# Mutating a minibinder against endoribonuclease YbeY

The target is endoribonuclease YbeY from Planctomycetota.

Target sequence: MLMKKNRKIVITNEQSHVEIIPSQIKKALELIPELDNFRLSIVYVDDAEISTFNERYLKHTGPTDVLSFPISSKEGELIVSAETALREATERKIDVQGEILLYTFHGVLHLLGYDDHSDEEYKEMHAIEKKLLEQLGYTWSWDD

Starting binder: MVTLDDDEGITPEIMEDLFMRQLDRLIDALENDPDFDEEDAEAHLDHMEHFLEEFVERFGETHPETVERLRDVLAKLRAAVKAVFERRRR

The two are predicted to dock like this:
């Protein structure tokens, strides 16, 4: 692992609902080797801010967990609501840091070309997300 | 969990807005985050530079005035960041 690749992922925290530790996020993303040549910006925001993006750019109302903006095949931006993550983790009685990582991984997989429009695609993405979270020591506890 | 993305491509207006928000975030971090160091600032500047290169590739022929404006803003920001950290090093 080379320190030079750390410059390809930039993380910005614009909320105080959940502690964001950029070094831990970047370390988790090392589990996805397809990111080695990908420039990624991740912004952690509250519900109000992500709702503004959702309404302005994507014609939906209200907060959501993550929005992904594919800039090119090798560059993208994620907007993640930490406030949504806190609410969902609290309701499910799970670790909020795991929920944050789930949203982050989900957004990254979309930027890398995965999709969840069909049942088969949904199951494939969930299988990848589950493996990543378990490698980091989280027990998969997202019920459907 | 609800996720939205724009897989039909991002408009030049969205890309410009995302670029300007990245600029605002860098300025805010320089002013308000005591743990934000020069390595962090350079990473953000490099990211914005590559973002702008992609904007030029995709929209440079149709939006030349936007390209000129964004290049000017980025050049001024990079110079300001350099000056801030040179002053802090003494």
């Amino acid at each position: 692992m080379l320190m030079k690749k750390n410059r390809k992922i930039v993380i910005t925290n614009e909320q105080s609902h959940v502690e964001i530790i950029p070094s831990q996020i970047k370390k988790a993303l090392e589990l996805i080797p397809e990111l080695d040549n990908f420039r990624l910006s991740i912004v952690y925001v509250d519900d109000a801010e992500i709702s503004t993006f959702n309404e302005r750019y994507l014609k939906h109302t209200g907060p959501t967990d993550v929005l992904s903006f594919p800039i090119s095949s090798k560059e993208g931006e994620l907007i993640v609501s930490a406030e949504t993550a806190l609410r969902e983790a609290t309701e499910r009685k799970i670790d909020v840091q795991g929920e944050i990582l789930l949203y982050t991984f989900h957004g990254v997989l979309h930027l890398l070309g995965y999709d969840d429009h069909s049942d088969e695609e949904y199951k494939e993405m969930h299988a990848i997300e589950k493996k990543l979270l378990e490698q980091l020591g989280y027990t998969w506890s997202w019920d459907d | 969990m609800v996720t939205l993305d724009d897989d039909e491509g991002i408009t030049p207006e969205i890309m410009e807005d995302l670029f300007m928000r990245q600029l605002d975030r860098l300025i805010d971090a320089l002013e308000n985050d005591p743990d934000f160091d020069e390595e962090d600032a350079e990473a953000h500047l490099d990211h914005m530079e590559h973002f702008l290169e992609e904007f030029v590739e995709r929209f440079g022929e149709t939006h030349p005035e936007t390209v000129e404006r964004l290049r000017d803003v980025l050049a001024k920001l990079r110079a300001a960041v350099k000056a801030v950290f040179e002053r802090r090093r003494r």

Nothing here was measured in a lab: both the structures and the effects of the mutations are computed predictions.

1. The first variant combines R21->G and F51->L. Binder R21, in helix 1, salt-bridges to target E49 and rests on F53; binder F51, in helix 2, lies against target I71 and hydrogen-bonds through its backbone to E75. The pair comes out behind the starting design in the prediction. Leucine still reaches I71, but glycine holds no lasting contact. Glycine may also loosen the helix, though the mutations are not tested separately.

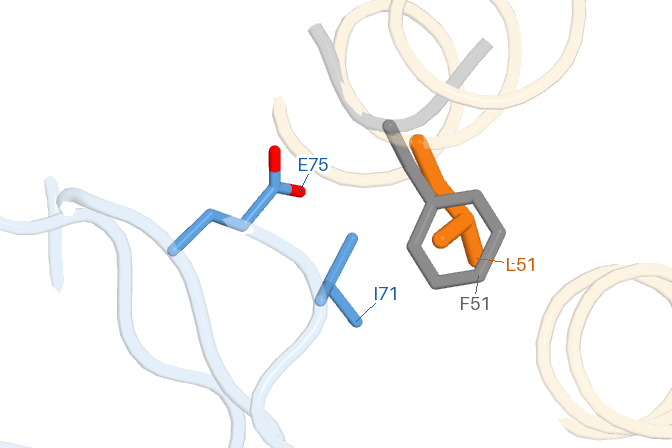
F51->L near target I71 and E75, with the old side chain gray, the new one orange and target residues blue. Each close-up shows one of several predicted models, with close polar atoms joined by dashes; some don't hold up in repeat predictions, and the text doesn't count them.

2. M1->K and L4->I alter the binder's N-terminal loop. M1 lies against target D65, L102, Y103 and H106, while L4 touches L58, H60 and L67 and pairs backbones with V66 and S68. Predicted affinity is essentially unchanged, so the starting design remains the running best. Both residues give up most of those contacts, but binder D37 and E39 gain salt bridges to target K5, which may compensate.

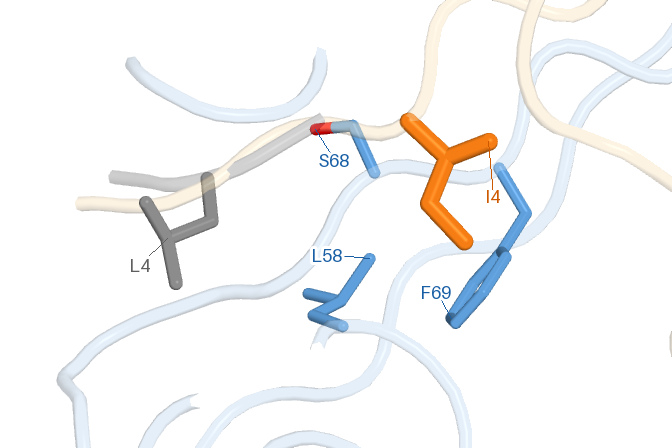
L4->I near target L58, S68 and F69, with the old binder overlaid on the new pose.

3. R25->K changes a helix 1 arginine that lies across target T12, E14 and V43 and salt-bridges to E14 and E77. The mutation is expected to reduce affinity sharply. The model cannot place this binder reliably, so there are no new contacts to interpret. Positive charge alone seems insufficient; the flat shape and multiple hydrogen-bond donors of arginine may matter.

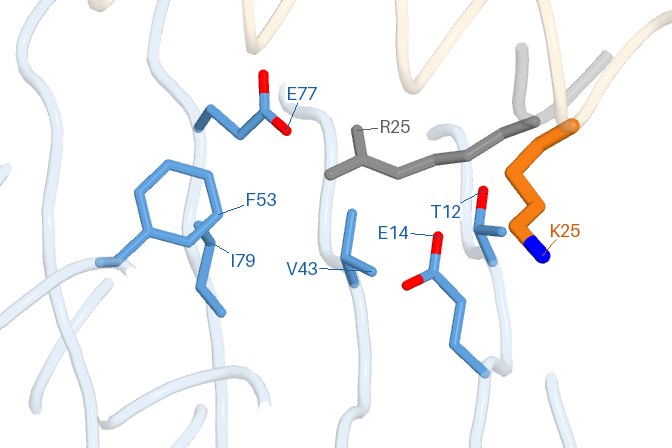
R25->K with target T12, E14, V43 and E77.

4. D5->E lengthens a loop residue that touches target S68 and hydrogen-bonds to H110, and R21->Q removes the charge facing target E49. The variant comes out level with the running best. Glutamate keeps the H110 bond and glutamine stays on F53, suggesting that the E49 salt bridge is dispensable.

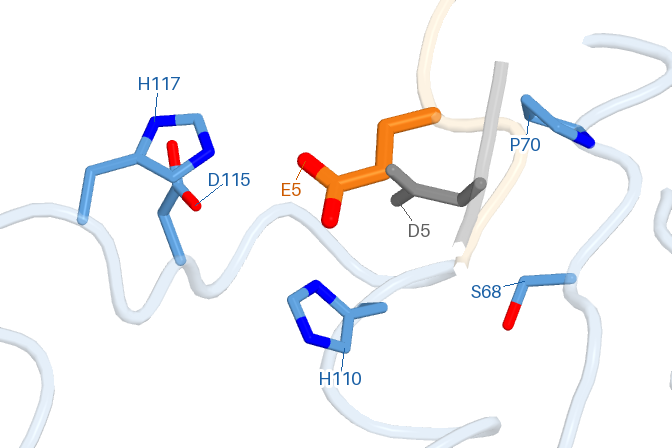
D5->E near target S68, H110 and H117.

5. L18->N puts a polar amide in helix 1 where leucine sits against target F69. Predicted affinity is much lower. Asparagine still touches F69 and adds a hydrogen bond to target E77, but binder Q22 loses its own bond to E77 and binder R25 its salt bridge to target E14. Burying an amide beside an aromatic ring probably costs more than the new bond repays.

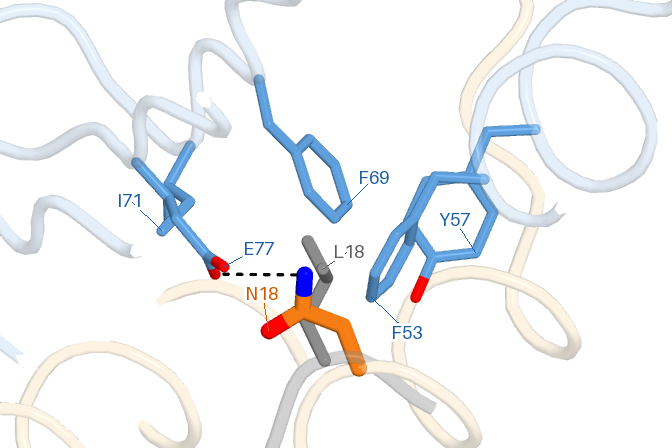
L18->N among target F53, Y57, F69, I71 and E77.

6. D5->E, at the contact with target S68 and H110, is now paired with I10->E, replacing a loop isoleucine that rests on target F69 and P70. The prediction shows little difference. Binder E5 has no persistent partner and E10 only grazes P70. The contacts do not explain why these losses are tolerated.

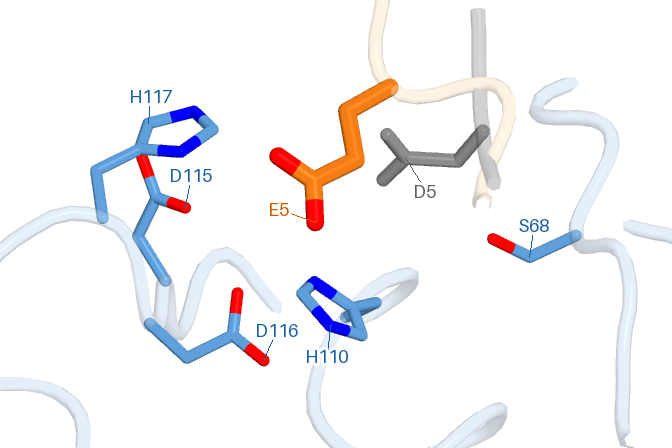
D5->E with target S68, H110, D115 and D116.

7. Here D5->E, again beside target S68 and H110, comes with R21->S, which shortens the side chain reaching target E49 and F53. The computed effect is neutral. Glutamate hydrogen-bonds to both S68 and H110, while serine hardly reaches F53. Position 21 apparently does not need a long or charged side chain.

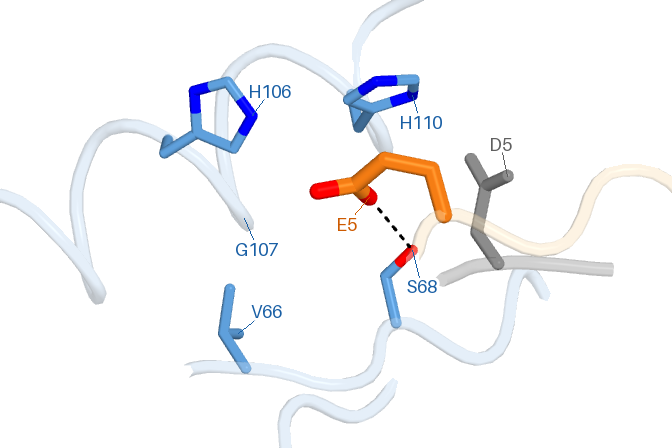
D5->E beside target S68, H106 and H110.

8. V2->Y enlarges a loop residue that touches target T64 and hydrogen-bonds through its backbone to T64 and D65; R21->K keeps the charge facing target E49. Neither gain nor loss is predicted. Tyrosine spreads over target N54, L58, H60, T64 and L67 and pairs backbones with V66 and S68, while lysine retains only F53. Tyrosine largely takes up partners that binder L4 already had, perhaps explaining the lack of benefit.

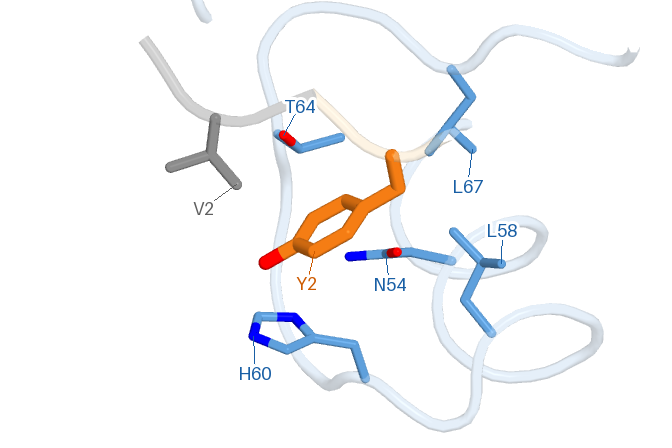
V2->Y among target N54, L58, H60, T64 and L67, with the old binder overlaid on the new pose.

9. R25->H replaces the arginine bridging target E14 and E77, and A43->G trims a helix 2 residue that skims target V10. Expected affinity stays about where it was. Histidine lies on T12 and E14 and hydrogen-bonds to E14, glycine still skims V10, and binder L18 gains contact with target F53 and E77. Set beside lysine, this hints that position 25 suits a flat hydrogen-bonding group.

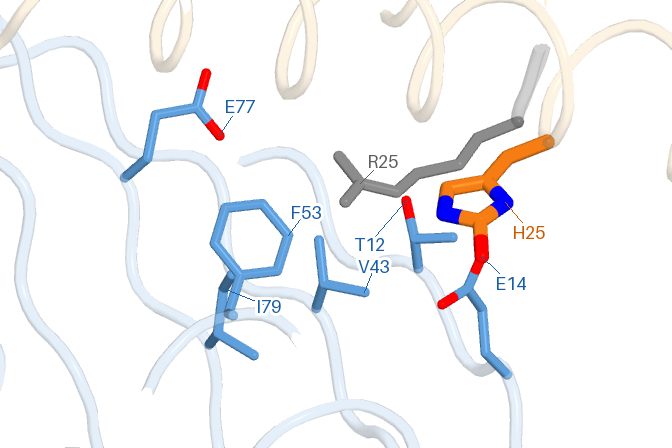
R25->H with target T12, E14, V43 and E77.

10. D6->E extends a loop aspartate that only brushes target S68 and P70. The variant ties with the running best in the prediction. Glutamate finds no regular partner, as one might expect of a position that faces mostly solvent.

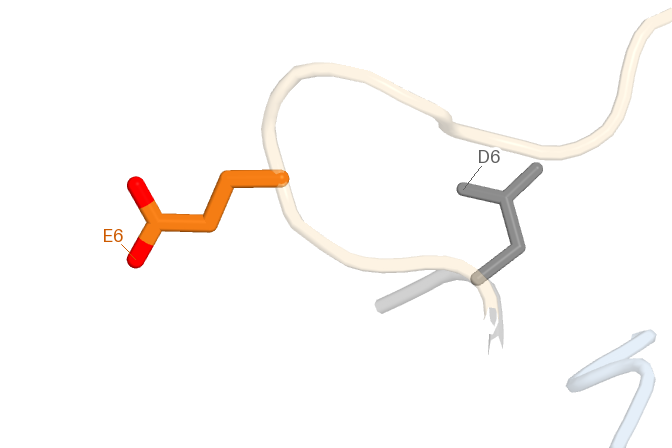
D6->E with the old binder overlaid on the new pose and no target residue near enough to draw.

11. D5->N removes the charge from the aspartate that meets target S68 and H110. Predicted affinity hardly moves. Asparagine keeps neither contact, so the H110 hydrogen bond probably contributes little.

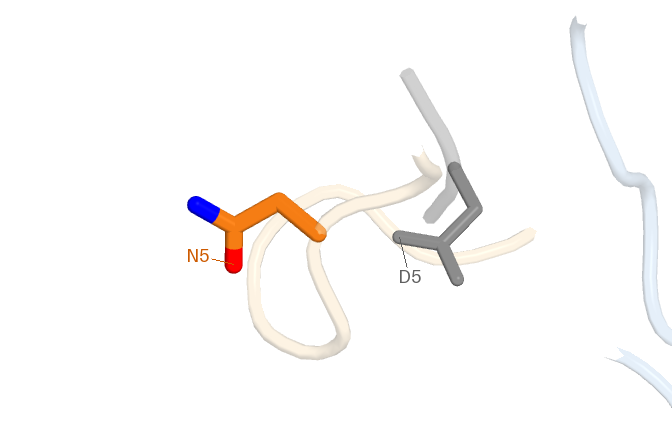
D5->N, overlaying the old binder on the new pose, with no target residue within drawing range.

12. V2->N makes the residue beside target T64 and D65 polar, and F51->A removes the ring lying on target I71. Together they are computed to be favorable, and both carry forward in the new running best. Asparagine keeps the backbone hydrogen bonds and adds backbone pairing with D65; alanine only brushes I71 and E75. A better anchored loop or relief of crowding could be responsible, but neither mutation is isolated.

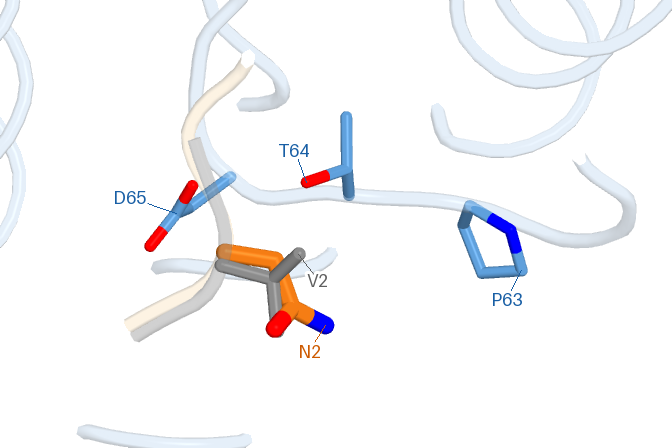
V2->N alongside target P63, T64 and D65.

13. H47->N changes a helix 2 histidine that covers target K8, V10, R39, L40 and S41 and hydrogen-bonds to the K8 backbone. The result is computed to be about neutral. Asparagine keeps only R39, while binder Q22 gains a bond to target E77. The histidine's broad footprint may overstate its importance.

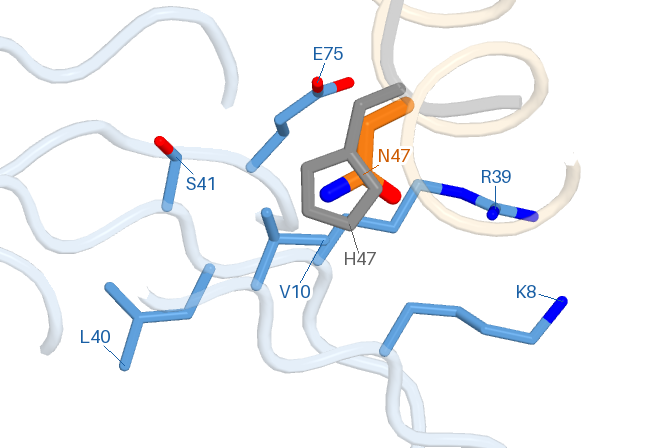
H47->N facing target K8, V10, R39, L40 and S41.

14. M1->Q replaces the methionine against target D65, L102, Y103 and H106, and L18->F enlarges the leucine on target F69. No real change in affinity is expected. Glutamine hydrogen-bonds to H106, and phenylalanine turns toward target I71, E75 and E77 as binder I10 and I14 lose F69. Unlike asparagine, phenylalanine keeps position 18 hydrophobic, which may be why it is tolerated.

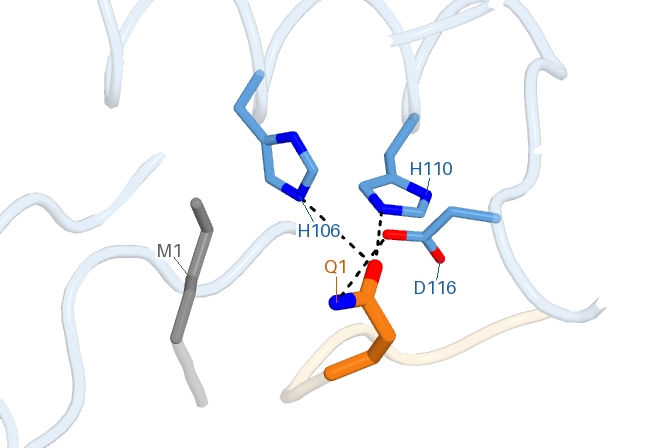
M1->Q near target H106, H110 and D116, with the old binder overlaid on the new pose.

15. I10->M changes the loop residue lying on target F69, P70 and I71. This variant comes out ahead in the prediction and becomes the running best. Methionine touches the same residues, so the contacts offer no clear explanation; its flexible, unbranched chain may simply fit this nonpolar surface better.

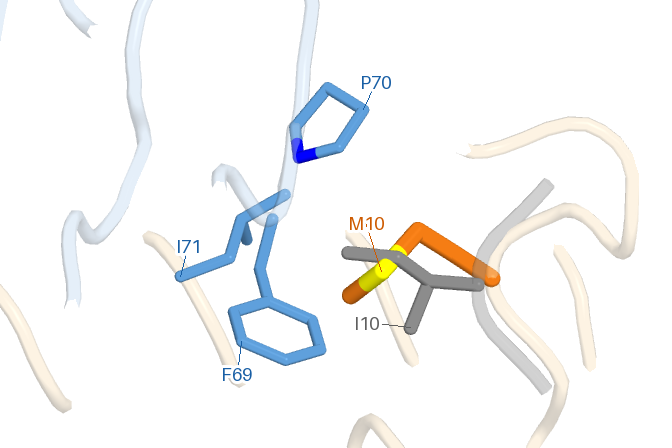
I10->M against target F69, P70 and I71.

16. I14->L alters the helix 1 residue against target Y57 and F69, and H44->R the helix 2 residue on target V10. The pair is expected to enhance affinity, and both mutations join the running best. Leucine keeps both aromatic partners. Arginine stays on V10 and adds hydrogen bonds to target T12 and the I11 backbone, while binder D5 gains one to target H117. Arginine's reach to that strand is a plausible cause, but leucine, which favors helices, may share the credit.

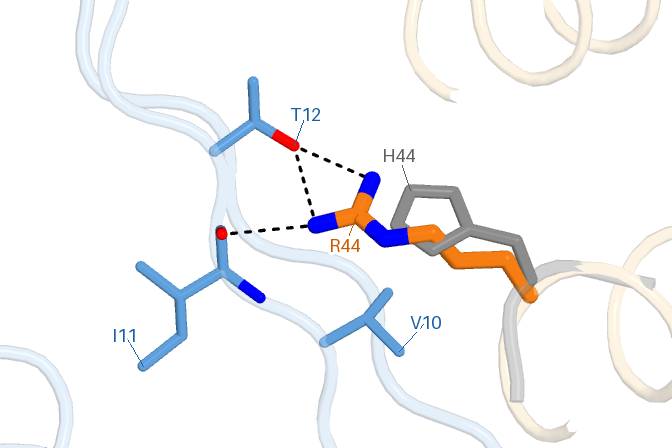
H44->R beside target V10, I11 and T12.

17. L14->E puts a charge against target Y57 and F69, and Q22->R replaces a helix 1 glutamine hydrogen-bonded to target E77. The combination is computed to be strongly unfavorable. Arginine forms salt bridges with target E75 and E77, but glutamate loses F69, and binder L18 and R21 lose target F53 and E49, respectively. A carboxylate on the aromatic patch is the likelier culprit, although arginine cannot be excluded.

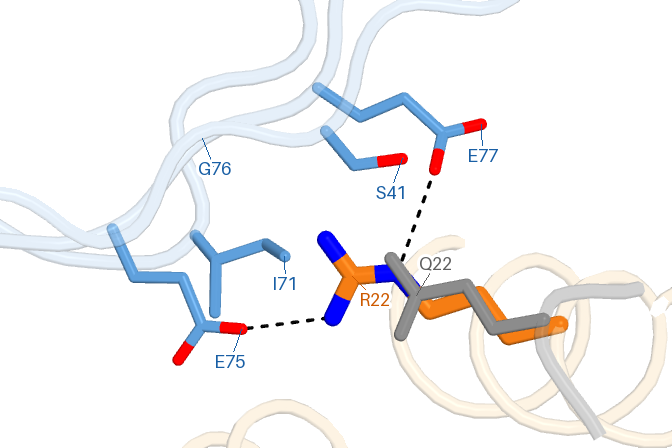
Q22->R near target S41, I71, E75 and E77.

The overall best is variant 16, which carries V2->N, I10->M, I14->L, H44->R and F51->A and comes out far ahead of the start in the prediction.

Final binder: MNTLDDDEGMTPELMEDLFMRQLDRLIDALENDPDFDEEDAEARLDHMEHALEEFVERFGETHPETVERLRDVLAKLRAAVKAVFERRRR

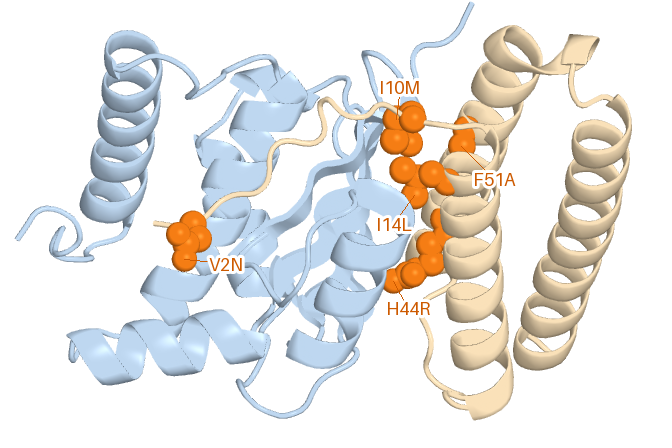
The final complex, with the target pale blue, the binder pale orange and the mutated side chains as orange spheres.

The predictions favor hydrophobic side chains at binder positions 10, 14 and 18, covering target F53, Y57, F69, P70 and I71; the best design uses methionine, leucine and leucine. They favor arginine at binder 25, facing target E14 and E77, with histidine tolerated in one paired variant. Binder R44 along target V10 to T12, N2 on the target D65 backbone and a small residue at 51 also feature, though each was gained as part of a pair. Binder positions 1, 5, 6 and 47 appear permissive, as does 21 for glutamine, serine or lysine. The predictions argue against lysine at 25 and asparagine at 18 and, less certainly, against glutamate at 14 and glycine at 21.